Biochemist: The target is a CUB domain-containing protein from hard ticks (Ixodidae), possibly just one domain of it, and the binder is an antibody Fv.

Target sequence: MEFITTPRFPDDYPPNTDCVWIIEPDVWGTQVKLNFSSFSLEDNCSVDWLDVKSGSNGLAPSVNHYCGQRNPSTLIGTAFMLIFHSDSVGSAKGFNISISAVGLGE

Starting Fv: VH: QVQLQQSAAELARPGASVKMSCKASGYTFTDYFMHWIKQRPGQGLEWIGYIDPDNGETEYNQKFRDKTTLTADKSSSTAYMQLSSLTSEDSAVYYCARHSPIFVELDYWGQGTLVTVSA VL: QAVVTQESALTTSPGETVTLTCRSSTGAVTYSDDVNWVQEKPDHLFTGLIGGTSYRIPGVPARFSGSLIGDKAALTITGAQTEDEAIYFCALWHNLQFVFGGGTKLTVL

This is the structural model for those sequences.
């Protein structure tokens, strides 16, 4: 089981930060599951956000854009690109996302 | 610094073909997608298509698919667009624009290549 | 094919906040449209401002911000300056296709 967090988690995330994660399954043909165990960003969705793209490159569409205090639902897909952005002001606890494989046993 | 340097203006007759270039510098050419955009006076912008310079894969606006061919040369960091069977409707300024490997964003644009088609 | 609609012209004054909008004929604009905003200054000088709906491209002044407002994408200029007089295009990215709006001419007096 792997985890992705904002920097300094569980302390408040730093200002002016950009992070990118590319998440692909270890085993070809399986899926990955993203579970949000903690999620708290500043409420302004234009300045602090987590964008989730369905794919692993710049052509991939944005499928979810998260901000604020609402907990995201679990996501399942073949690949994800996660992009975190914070601006110069405002902060919150950030997020902790657990990553696990779904599907193929043998 | 990132630069997209486009080739000089073209004067052509109807029925001819022209091939223009977009030379990239200041970044790794094969890490970014390259788009082409048409601007006619008073008609705004029309998206033509893109190329992935790393593998040569392309996508076209269907309006331009029979009109245009996009290619790229990794060794010279240069993208090319060829326009065929020119008509007066092809008279425009043509731009290349760079697309990030992370976001869908057209961050840097070339200066444009003017194509004039006249009898 | 989608038709992307923008205000044809807007006038503002230095120091004011102005919002440009971008609407799609096919329905509400969402983050999945990965909206781009591009500035055209005289002599065909194009510069990207916003990608991915709200991501300000590095080097773009902080007064520019991208967002969704209701069913539309929006470019907000907070504290407009005289050098912001330009034509602003939005573009939607969907199914590996860009569709550009008609552009908004912003006058700053």
């Amino acid at each position: 089981m792997e985890f992705i967090t904002t920097p300094r988690f569980p302390d408040d995330y730093p200002p002016n930060t950009d992070c990118v994660w590319i998440i692909e399954p270890d085993v070809w043909g399986t899926q990955v599951k993203l579970n949000f165990s903690s999620f708290s960003l500043e409420d302004n969705c234009s300045v602090d956000w987590l964008d989730v793209k369905s794919g692993s490159n710049g052509l991939a569409p944005s499928v979810n854009h998260y901000c604020g205090q609402r907990n995201p639902s679990t996501l399942i897909g073949t690949a994800f690109m996660l992009i975190f952005h914070s601006d110069s002001v405002g902060s919150a606890k950030g997020f902790n996302i657990s990553i696990s494989a779904v599907g193929l046993g043998e | 610094q990132v630069q997209l340097q486009q080739s000089a203006a073209e004067l052509a007759r109807p029925g001819a073909s022209v091939k223009m270039s977009c030379k990239a510098s200041g970044y790794t050419f094969t890490d970014y997608f390259m788009h082409w955009i048409k601007q006619r006076p008073g008609q705004g912008l029309e998206w033509i298509g893109y190329i992935d310079p790393d593998n040569g894969e392309t996508e076209y606006n269907q309006k331009f698919r029979d009109k245009t061919t996009l290619t790229a040369d990794k060794s010279s960091s240069t993208a090319y667009m060829q326009l065929s069977s020119l008509t007066s409707e092809d008279s425009a300024v043509y731009y290349c624009a760079r697309h990030s490997p992370i976001f869908v964003e057209l961050d840097y644009w070339g200066q444009g290549t003017l194509v004039t088609v006249s009898a | 094919q989608a038709v992307v609609t923008q205000e044809s012209a807007l006038t503002t004054s230095p120091g004011e906040t102005v919002t440009l909008t971008c609407r799609s004929s096919t329905g509400a604009v969402t983050y999945s449209d990965d909206v781009n905003w591009v500035q055209e200054k005289p002599d065909h000088l194009f510069t990207g401002l916003i990608g991915g709906t709200s991501y300000r491209i590095p080097g773009v002044p902080a007064r520019f911000s991208g967002s969704l407002i209701g069913d539309k994408a929006a470019l907000t200029i907070t504290g407009a300056q005289t050098e912001d007089e330009a034509i602003y295009f939005c573009a939607l990215w969907h199914n590996l296709q860009f569709v550009f709006g008609g552009g908004t001419k912003l006058t700053v007096l």

Where does the antibody sit?

Structural biologist: On strands bearing Val20, Trp49, Asp51, Lys53, His65, Met81 and Ile83, and on loops around Cys45 and Leu59. Numbering runs sequentially along each chain, rather than by an antibody scheme. All structures and outcomes here are model predictions, so experiments might disagree.

Biochemist: The first round is heavy P101G. What does that proline do?

Structural biologist: It sits in CDR-H3, making a backbone-to-backbone hydrogen bond with target Gly58. The mutation brings a large predicted loss. Glycine holds no steady contact, and heavy Phe33 and His99 also leave Gly58, although light Asp34 gains a salt bridge to target Lys53. Proline's rigidity probably keeps the loop in position.

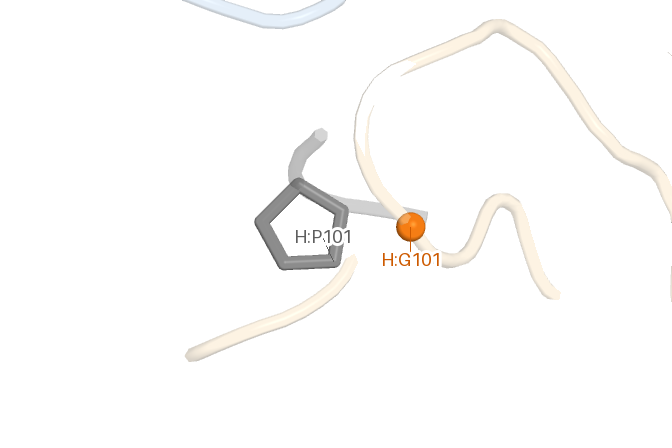
Heavy P101G, with the old binder overlaid on the new pose, shows the old side chain in gray and the new in orange, with no target residue (blue in close-ups) near enough to draw. Only one of the repeated predictions is pictured each time, with dashes for its possible hydrogen bonds; the text goes by what most predictions agree on, which may be fewer bonds.

Biochemist: What about heavy I102Q with light S54T?

Structural biologist: Ile102 rests against target Val20, Met81 and Ile83, with a backbone hydrogen bond to Lys53; Ser54, in CDR-L2, grazes target Ser46, Trp49 and His65. The pair is expected to reduce affinity sharply. Thr54 meets Ser46, but Gln102 loses Ile83 and Lys53. A polar amide may suit this hydrophobic patch poorly.

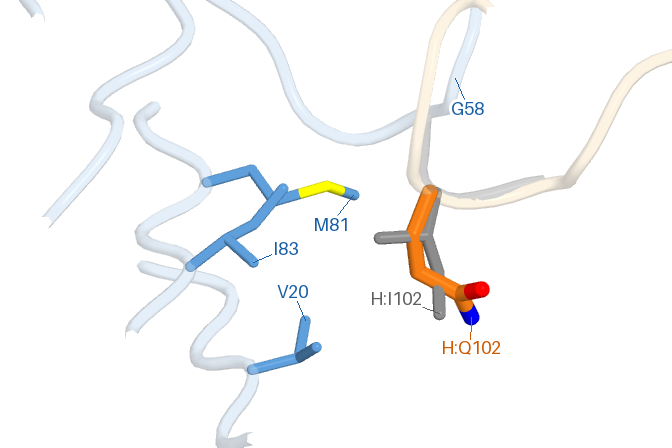
Heavy I102Q is shown with target Val20, Gly58, Met81 and Ile83.

Biochemist: And heavy F33V?

Structural biologist: Phe33, in CDR-H1, covers target Gly58 and Leu59. With valine, the antibody is far less likely to bind, by the model. No reliable pose emerges, so I can only suspect that valine is too short to replace the ring.

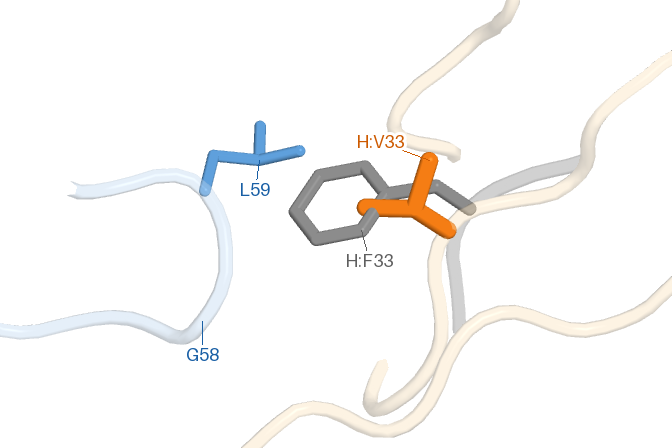
Heavy F33V is shown with target Gly58 and Leu59.

Biochemist: How does heavy F103Y with light Y31F/S54T fare?

Structural biologist: Phe103 touches target Trp49 and Ile83, Tyr31 in CDR-L1 lies against target His65, and Ser54 is peripheral. This combination underperforms badly in silico. Tyr103 adds a hydrogen bond to target Asp18 and Thr54 one to Trp49, while Phe31 keeps His65. Heavy-chain contacts with Gly58 and Lys53 disappear, perhaps offsetting those additions.

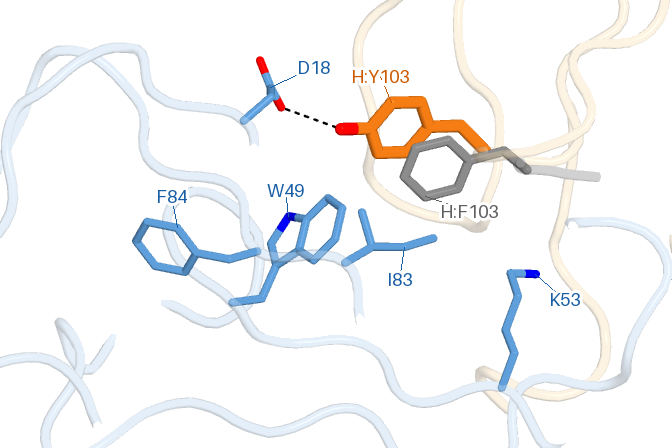
Heavy F103Y is shown with target Asp18, Trp49, Lys53 and Ile83.

Biochemist: What does light Y31T do?

Structural biologist: It removes the ring beside target His65, and the predicted loss is large. The model finds no trustworthy pose. A small side chain probably cannot supply the same broad packing surface.

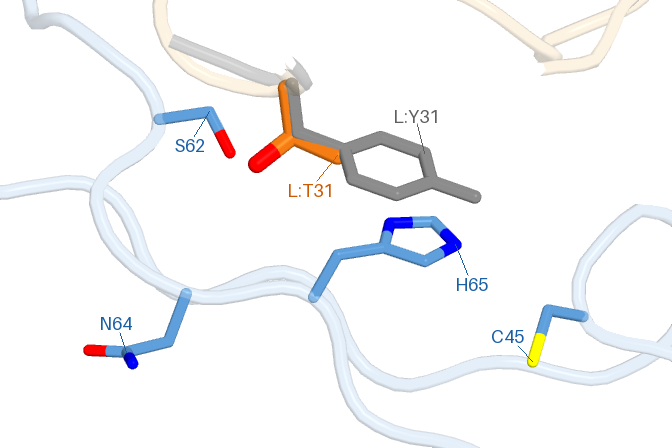
Light Y31T, overlaid on the earlier pose, is shown with target Cys45, Ser62, Asn64 and His65.

Biochemist: And light Y31V/Y55F?

Structural biologist: These tyrosines contact target His65 and Trp49, respectively. Replacing both is expected to reduce affinity greatly. The pose is again uncertain. Losing the ring at 31 could explain it, but Y55F may contribute.

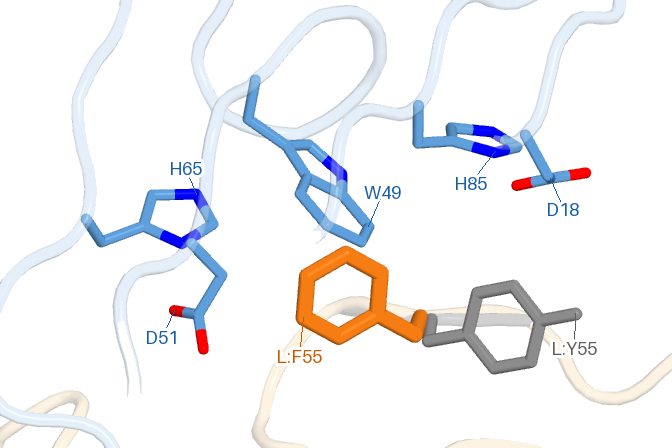
Light Y55F, overlaid on the earlier pose, is shown with target Asp18, Trp49, Asp51, His65 and His85.

Biochemist: Next is heavy H99T with light Y31F/S54T.

Structural biologist: His99, in CDR-H3, hydrogen-bonds to the backbone of target Gly58; Tyr31 and Ser54 have their starting contacts around His65. The trio outperforms the starting antibody in silico and becomes the working design. The pose shifts: Thr99 only skims target Leu59, heavy Val104 now meets it, and light Asp34 pairs with Lys53. Phe31 spreads across target Cys45, Ser46 and His65, and Thr54 touches Ser46. Both light mutations also featured in a predicted loss, so their value seems to depend on the accompanying heavy mutation.

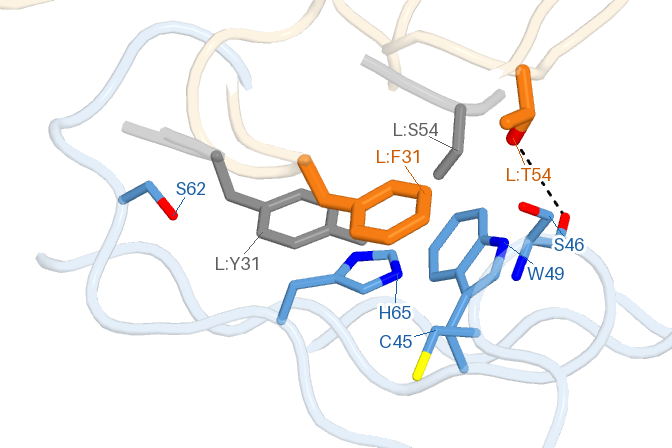
Light Y31F/S54T is shown with target Cys45, Ser46, Trp49, Ser62 and His65.

Biochemist: On that background, what about heavy F103Y with light S32M?

Structural biologist: Phe103 now contacts target Ile83, and Ser32 hydrogen-bonds to target Ser62. The pair is expected to enhance affinity, and both mutations are kept. Tyr103 retains Ile83 and bonds to Asp18, while Met32 lies along Ser62 and Asn64. Either the added hydroxyl or methionine's longer reach could be responsible.

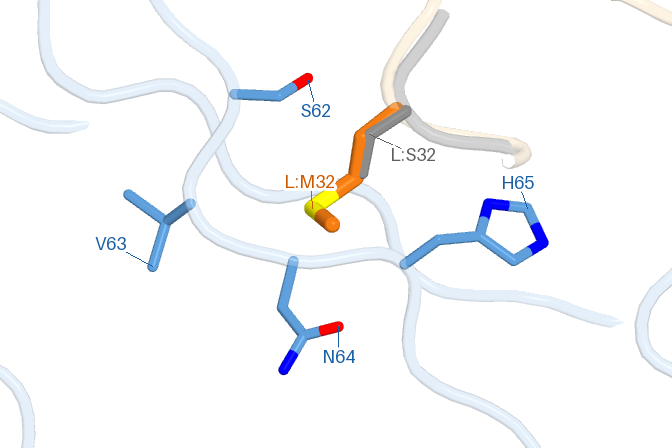
Light S32M is shown with target Ser62, Val63, Asn64 and His65.

Biochemist: And light Y55R?

Structural biologist: In this pose, Tyr55 has no persistent target contact. Arginine gives a predicted gain and joins the working design. It makes no steady contact either, and heavy Tyr103 loses its bond to target Asp18, so the contacts leave the gain unexplained.

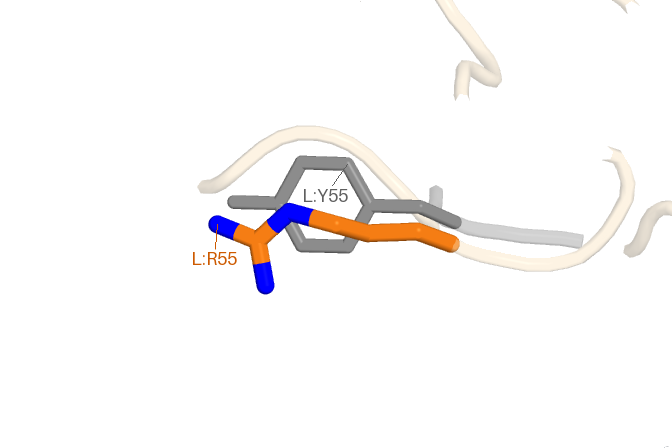
Light Y55R is shown with no target residue near enough to draw.

Biochemist: What happens with heavy F33Q and light T54S/L96D?

Structural biologist: Phe33 now lies against target Asn57 and Leu59, Thr54 brushes Ser46 and Trp49, and Leu96 in CDR-L3 meets target Pro61. The variant is much less likely to bind, by the model. Gln33 keeps only Leu59, Ser54 stays marginal, and Asp96 hardly reaches Pro61. Replacing hydrophobic side chains with polar ones probably weakens packing along this target loop.

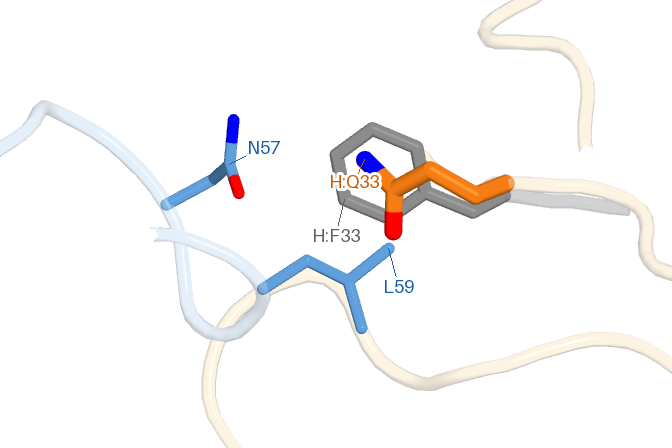
Heavy F33Q is shown with target Asn57 and Leu59.

Biochemist: How about heavy Y103L with light F31W?

Structural biologist: Tyr103 contacts target Ile83, while Phe31 spans Cys45, Ser46 and His65. The result is a predicted loss. Trp31 preserves those partners, but Leu103 has no stable contact. That makes the missing ring at 103 the likelier cause, though tryptophan's bulk may also matter.

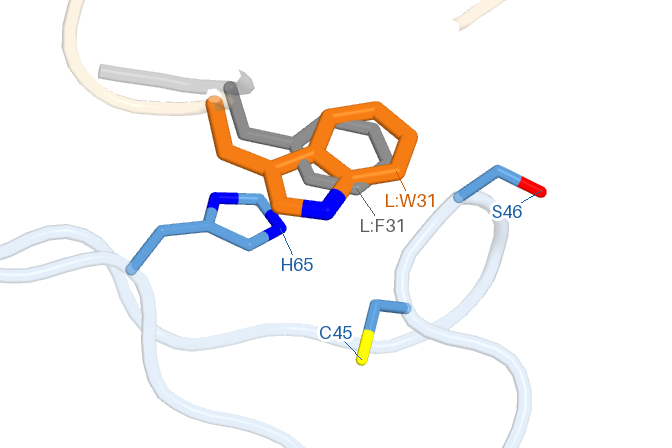
Light F31W is shown with target Cys45, Ser46 and His65.

Biochemist: And heavy Y50I with light F31I?

Structural biologist: Tyr50, in CDR-H2, leans on target Leu59, and Phe31 covers Cys45, Ser46 and His65. In silico, this falls far below the working design. Ile50 scarcely reaches Leu59, and Ile31 trades Cys45 and Ser46 for Trp49. Heavy Ile102 also loses target Ile83. Hydrophobicity alone apparently cannot replace the shape of these rings.

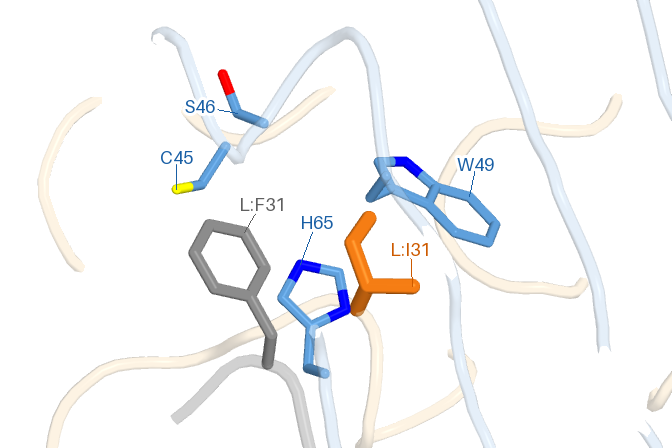
Light F31I is shown with target Cys45, Ser46, Trp49 and His65.

Biochemist: Then heavy I102R with light D34L/T54R?

Structural biologist: Ile102 touches target Val20 and Ile83. Asp34, in CDR-L1, forms the Lys53 salt bridge, though close to the like-charged target Asp51, and Thr54 is at the fringe. Predicted affinity drops steeply. No dependable pose remains, but putting charge on the hydrophobic patch while removing the salt bridge is a plausible cause.

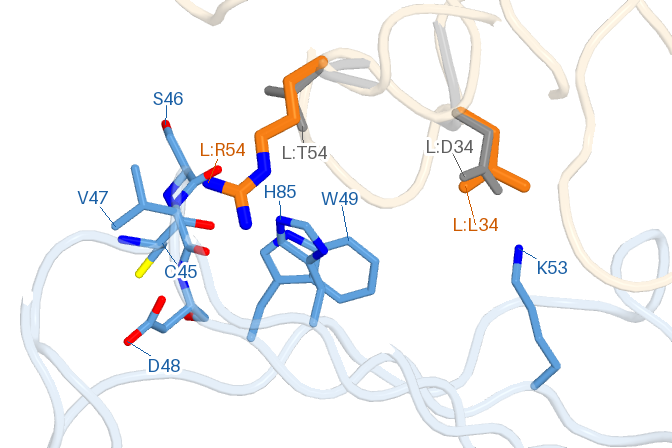
Light D34L/T54R, overlaid on the earlier pose, is shown with target Ser46, Asp48, Trp49 and Lys53.

Biochemist: What about heavy I102D alone?

Structural biologist: This replaces the side chain against target Val20 and Ile83, and the predicted loss is large. Asp102 keeps only Val20. A carboxylate probably pays heavily for shedding water beside nonpolar residues.

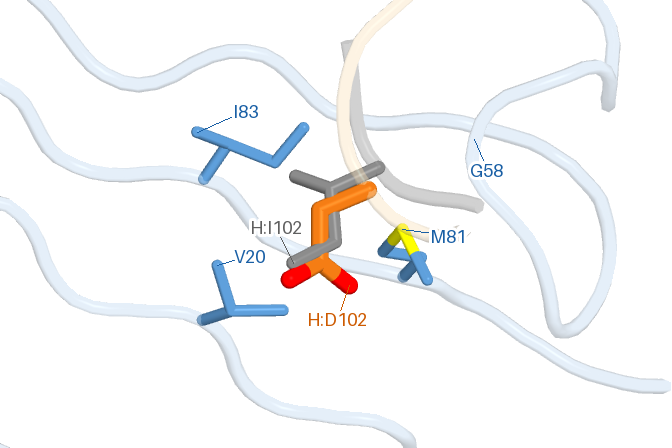
Heavy I102D is shown with target Val20, Gly58, Met81 and Ile83.

Biochemist: And light F31L/M32L?

Structural biologist: Phe31 has its Cys45, Ser46 and His65 contacts, and Met32 follows target Ser62 and Asn64. The double mutant underperforms by a wide margin in silico. Leu31 loses Ser46, while Leu32 keeps its partners and adds His65. Those modest differences hardly explain such a drop.

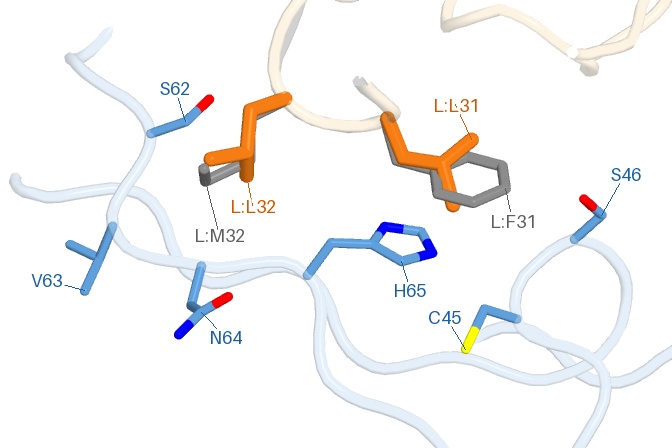
Light F31L/M32L is shown with target Cys45, Ser46, Ser62, Asn64 and His65.

Biochemist: What comes of heavy I102L with light F31Q/D34Y?

Structural biologist: That alters the contacts with target Val20 and Ile83, the ring over Cys45, Ser46 and His65, and the Lys53 salt bridge. Binding becomes far less likely, by the model. Leu102 touches Met81 instead, and Gln31 meets Trp49 and His65. Tyr34 hydrogen-bonds to target Asp51 and rests against Lys53 and Ser62, which apparently cannot make up for the lost packing and charge pairing.

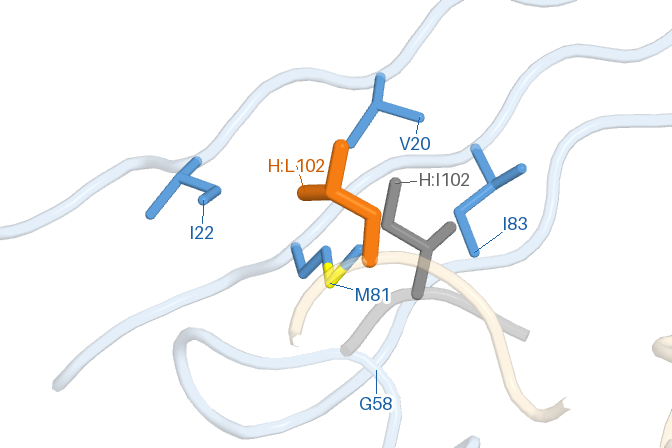
Heavy I102L is shown with target Val20, Ile22, Met81 and Ile83.

Biochemist: And light D34T by itself?

Structural biologist: Asp34 sits between attraction to target Lys53 and repulsion from Asp51. Threonine is expected to reduce affinity. It only grazes Lys53, suggesting that the salt bridge is worth more than the repulsion costs.

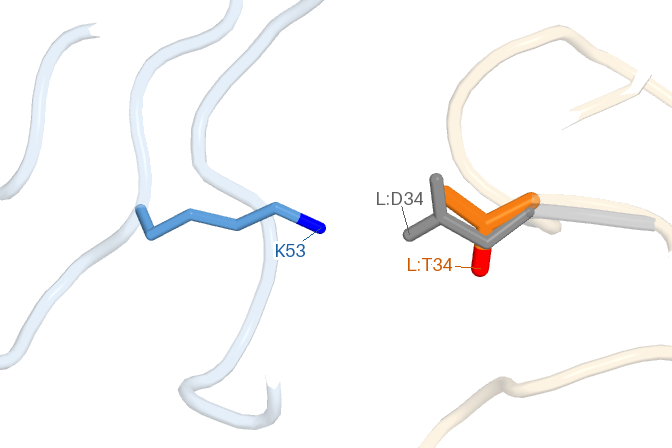
Light D34T is shown with target Lys53.

Biochemist: How about heavy F33Y/P101F with light F31T?

Structural biologist: Phe33 contacts target Asn57 and Leu59, Pro101 bonds to Gly58, and Phe31 covers Cys45, Ser46 and His65. Together the mutations give a large predicted loss. Tyr33 keeps its partners, and Phe101 retains the backbone bond and adds Asn57. Thr31 leaves Cys45 and Ser46, touches Trp49, and hydrogen-bonds to Asp51 and His65. Losing the aromatic ring or proline's rigidity may outweigh those bonds.

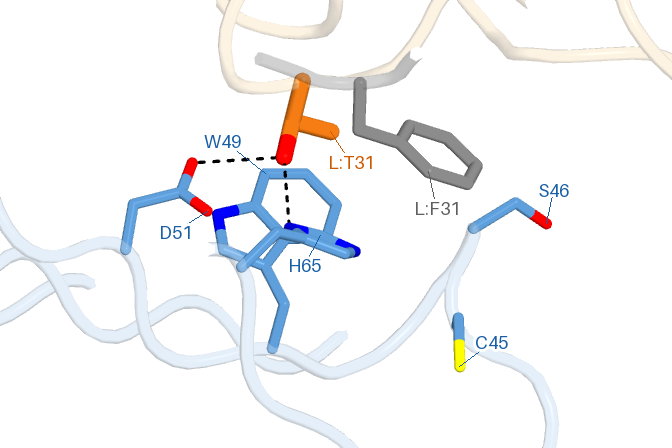
Light F31T is shown with target Cys45, Ser46, Trp49, Asp51 and His65.

Biochemist: Which design comes out best overall?

Structural biologist: The one from round nine, carrying heavy H99T/F103Y and light Y31F/S32M/S54T/Y55R. It far outperforms the start in silico, with a confidently modelled interface.

Final Fv: VH: QVQLQQSAAELARPGASVKMSCKASGYTFTDYFMHWIKQRPGQGLEWIGYIDPDNGETEYNQKFRDKTTLTADKSSSTAYMQLSSLTSEDSAVYYCARTSPIYVELDYWGQGTLVTVSA VL: QAVVTQESALTTSPGETVTLTCRSSTGAVTFMDDVNWVQEKPDHLFTGLIGGTTRRIPGVPARFSGSLIGDKAALTITGAQTEDEAIYFCALWHNLQFVFGGGTKLTVL

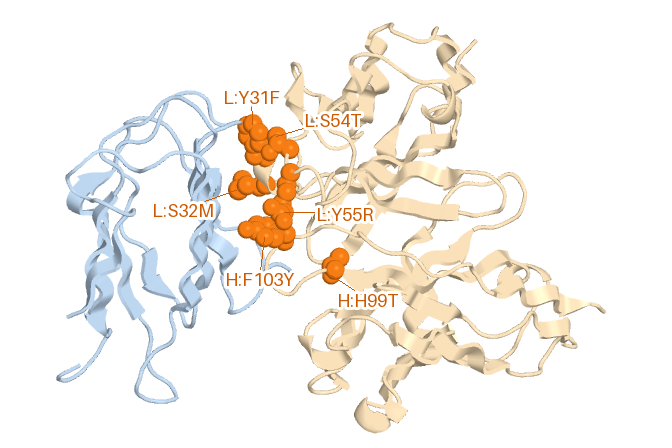
The final complex shows the target in pale blue, the binder in pale orange, and side chains that differ from the start as orange spheres.

Biochemist: So what does this target want from a binder?

Structural biologist: The predictions favor hydrophobic packing around a salt bridge. Target Leu59 is surrounded by heavy Phe33, Tyr50 and Val104 and light Trp93, with light Leu96 on Pro61 and a rigid heavy Pro101 at Gly58. The Val20 and Ile83 patch suits isoleucine at heavy 102 and a ring at 103. On the light chain, the model favors phenylalanine at 31 over Cys45, Ser46 and His65, methionine at 32 along Ser62 and Asn64, and aspartate at 34 facing Lys53. Heavy Thr99 and light Thr54 and Arg55 belong to the favored design despite little direct contact.

The predictions argue against charge at heavy 102, glycine at heavy 101, shrinking the rings at heavy 33 or light 31, and neutralizing light Asp34. Preferences at heavy 50 and 103 and light 32 and 96 are less certain, since those positions change only in combinations.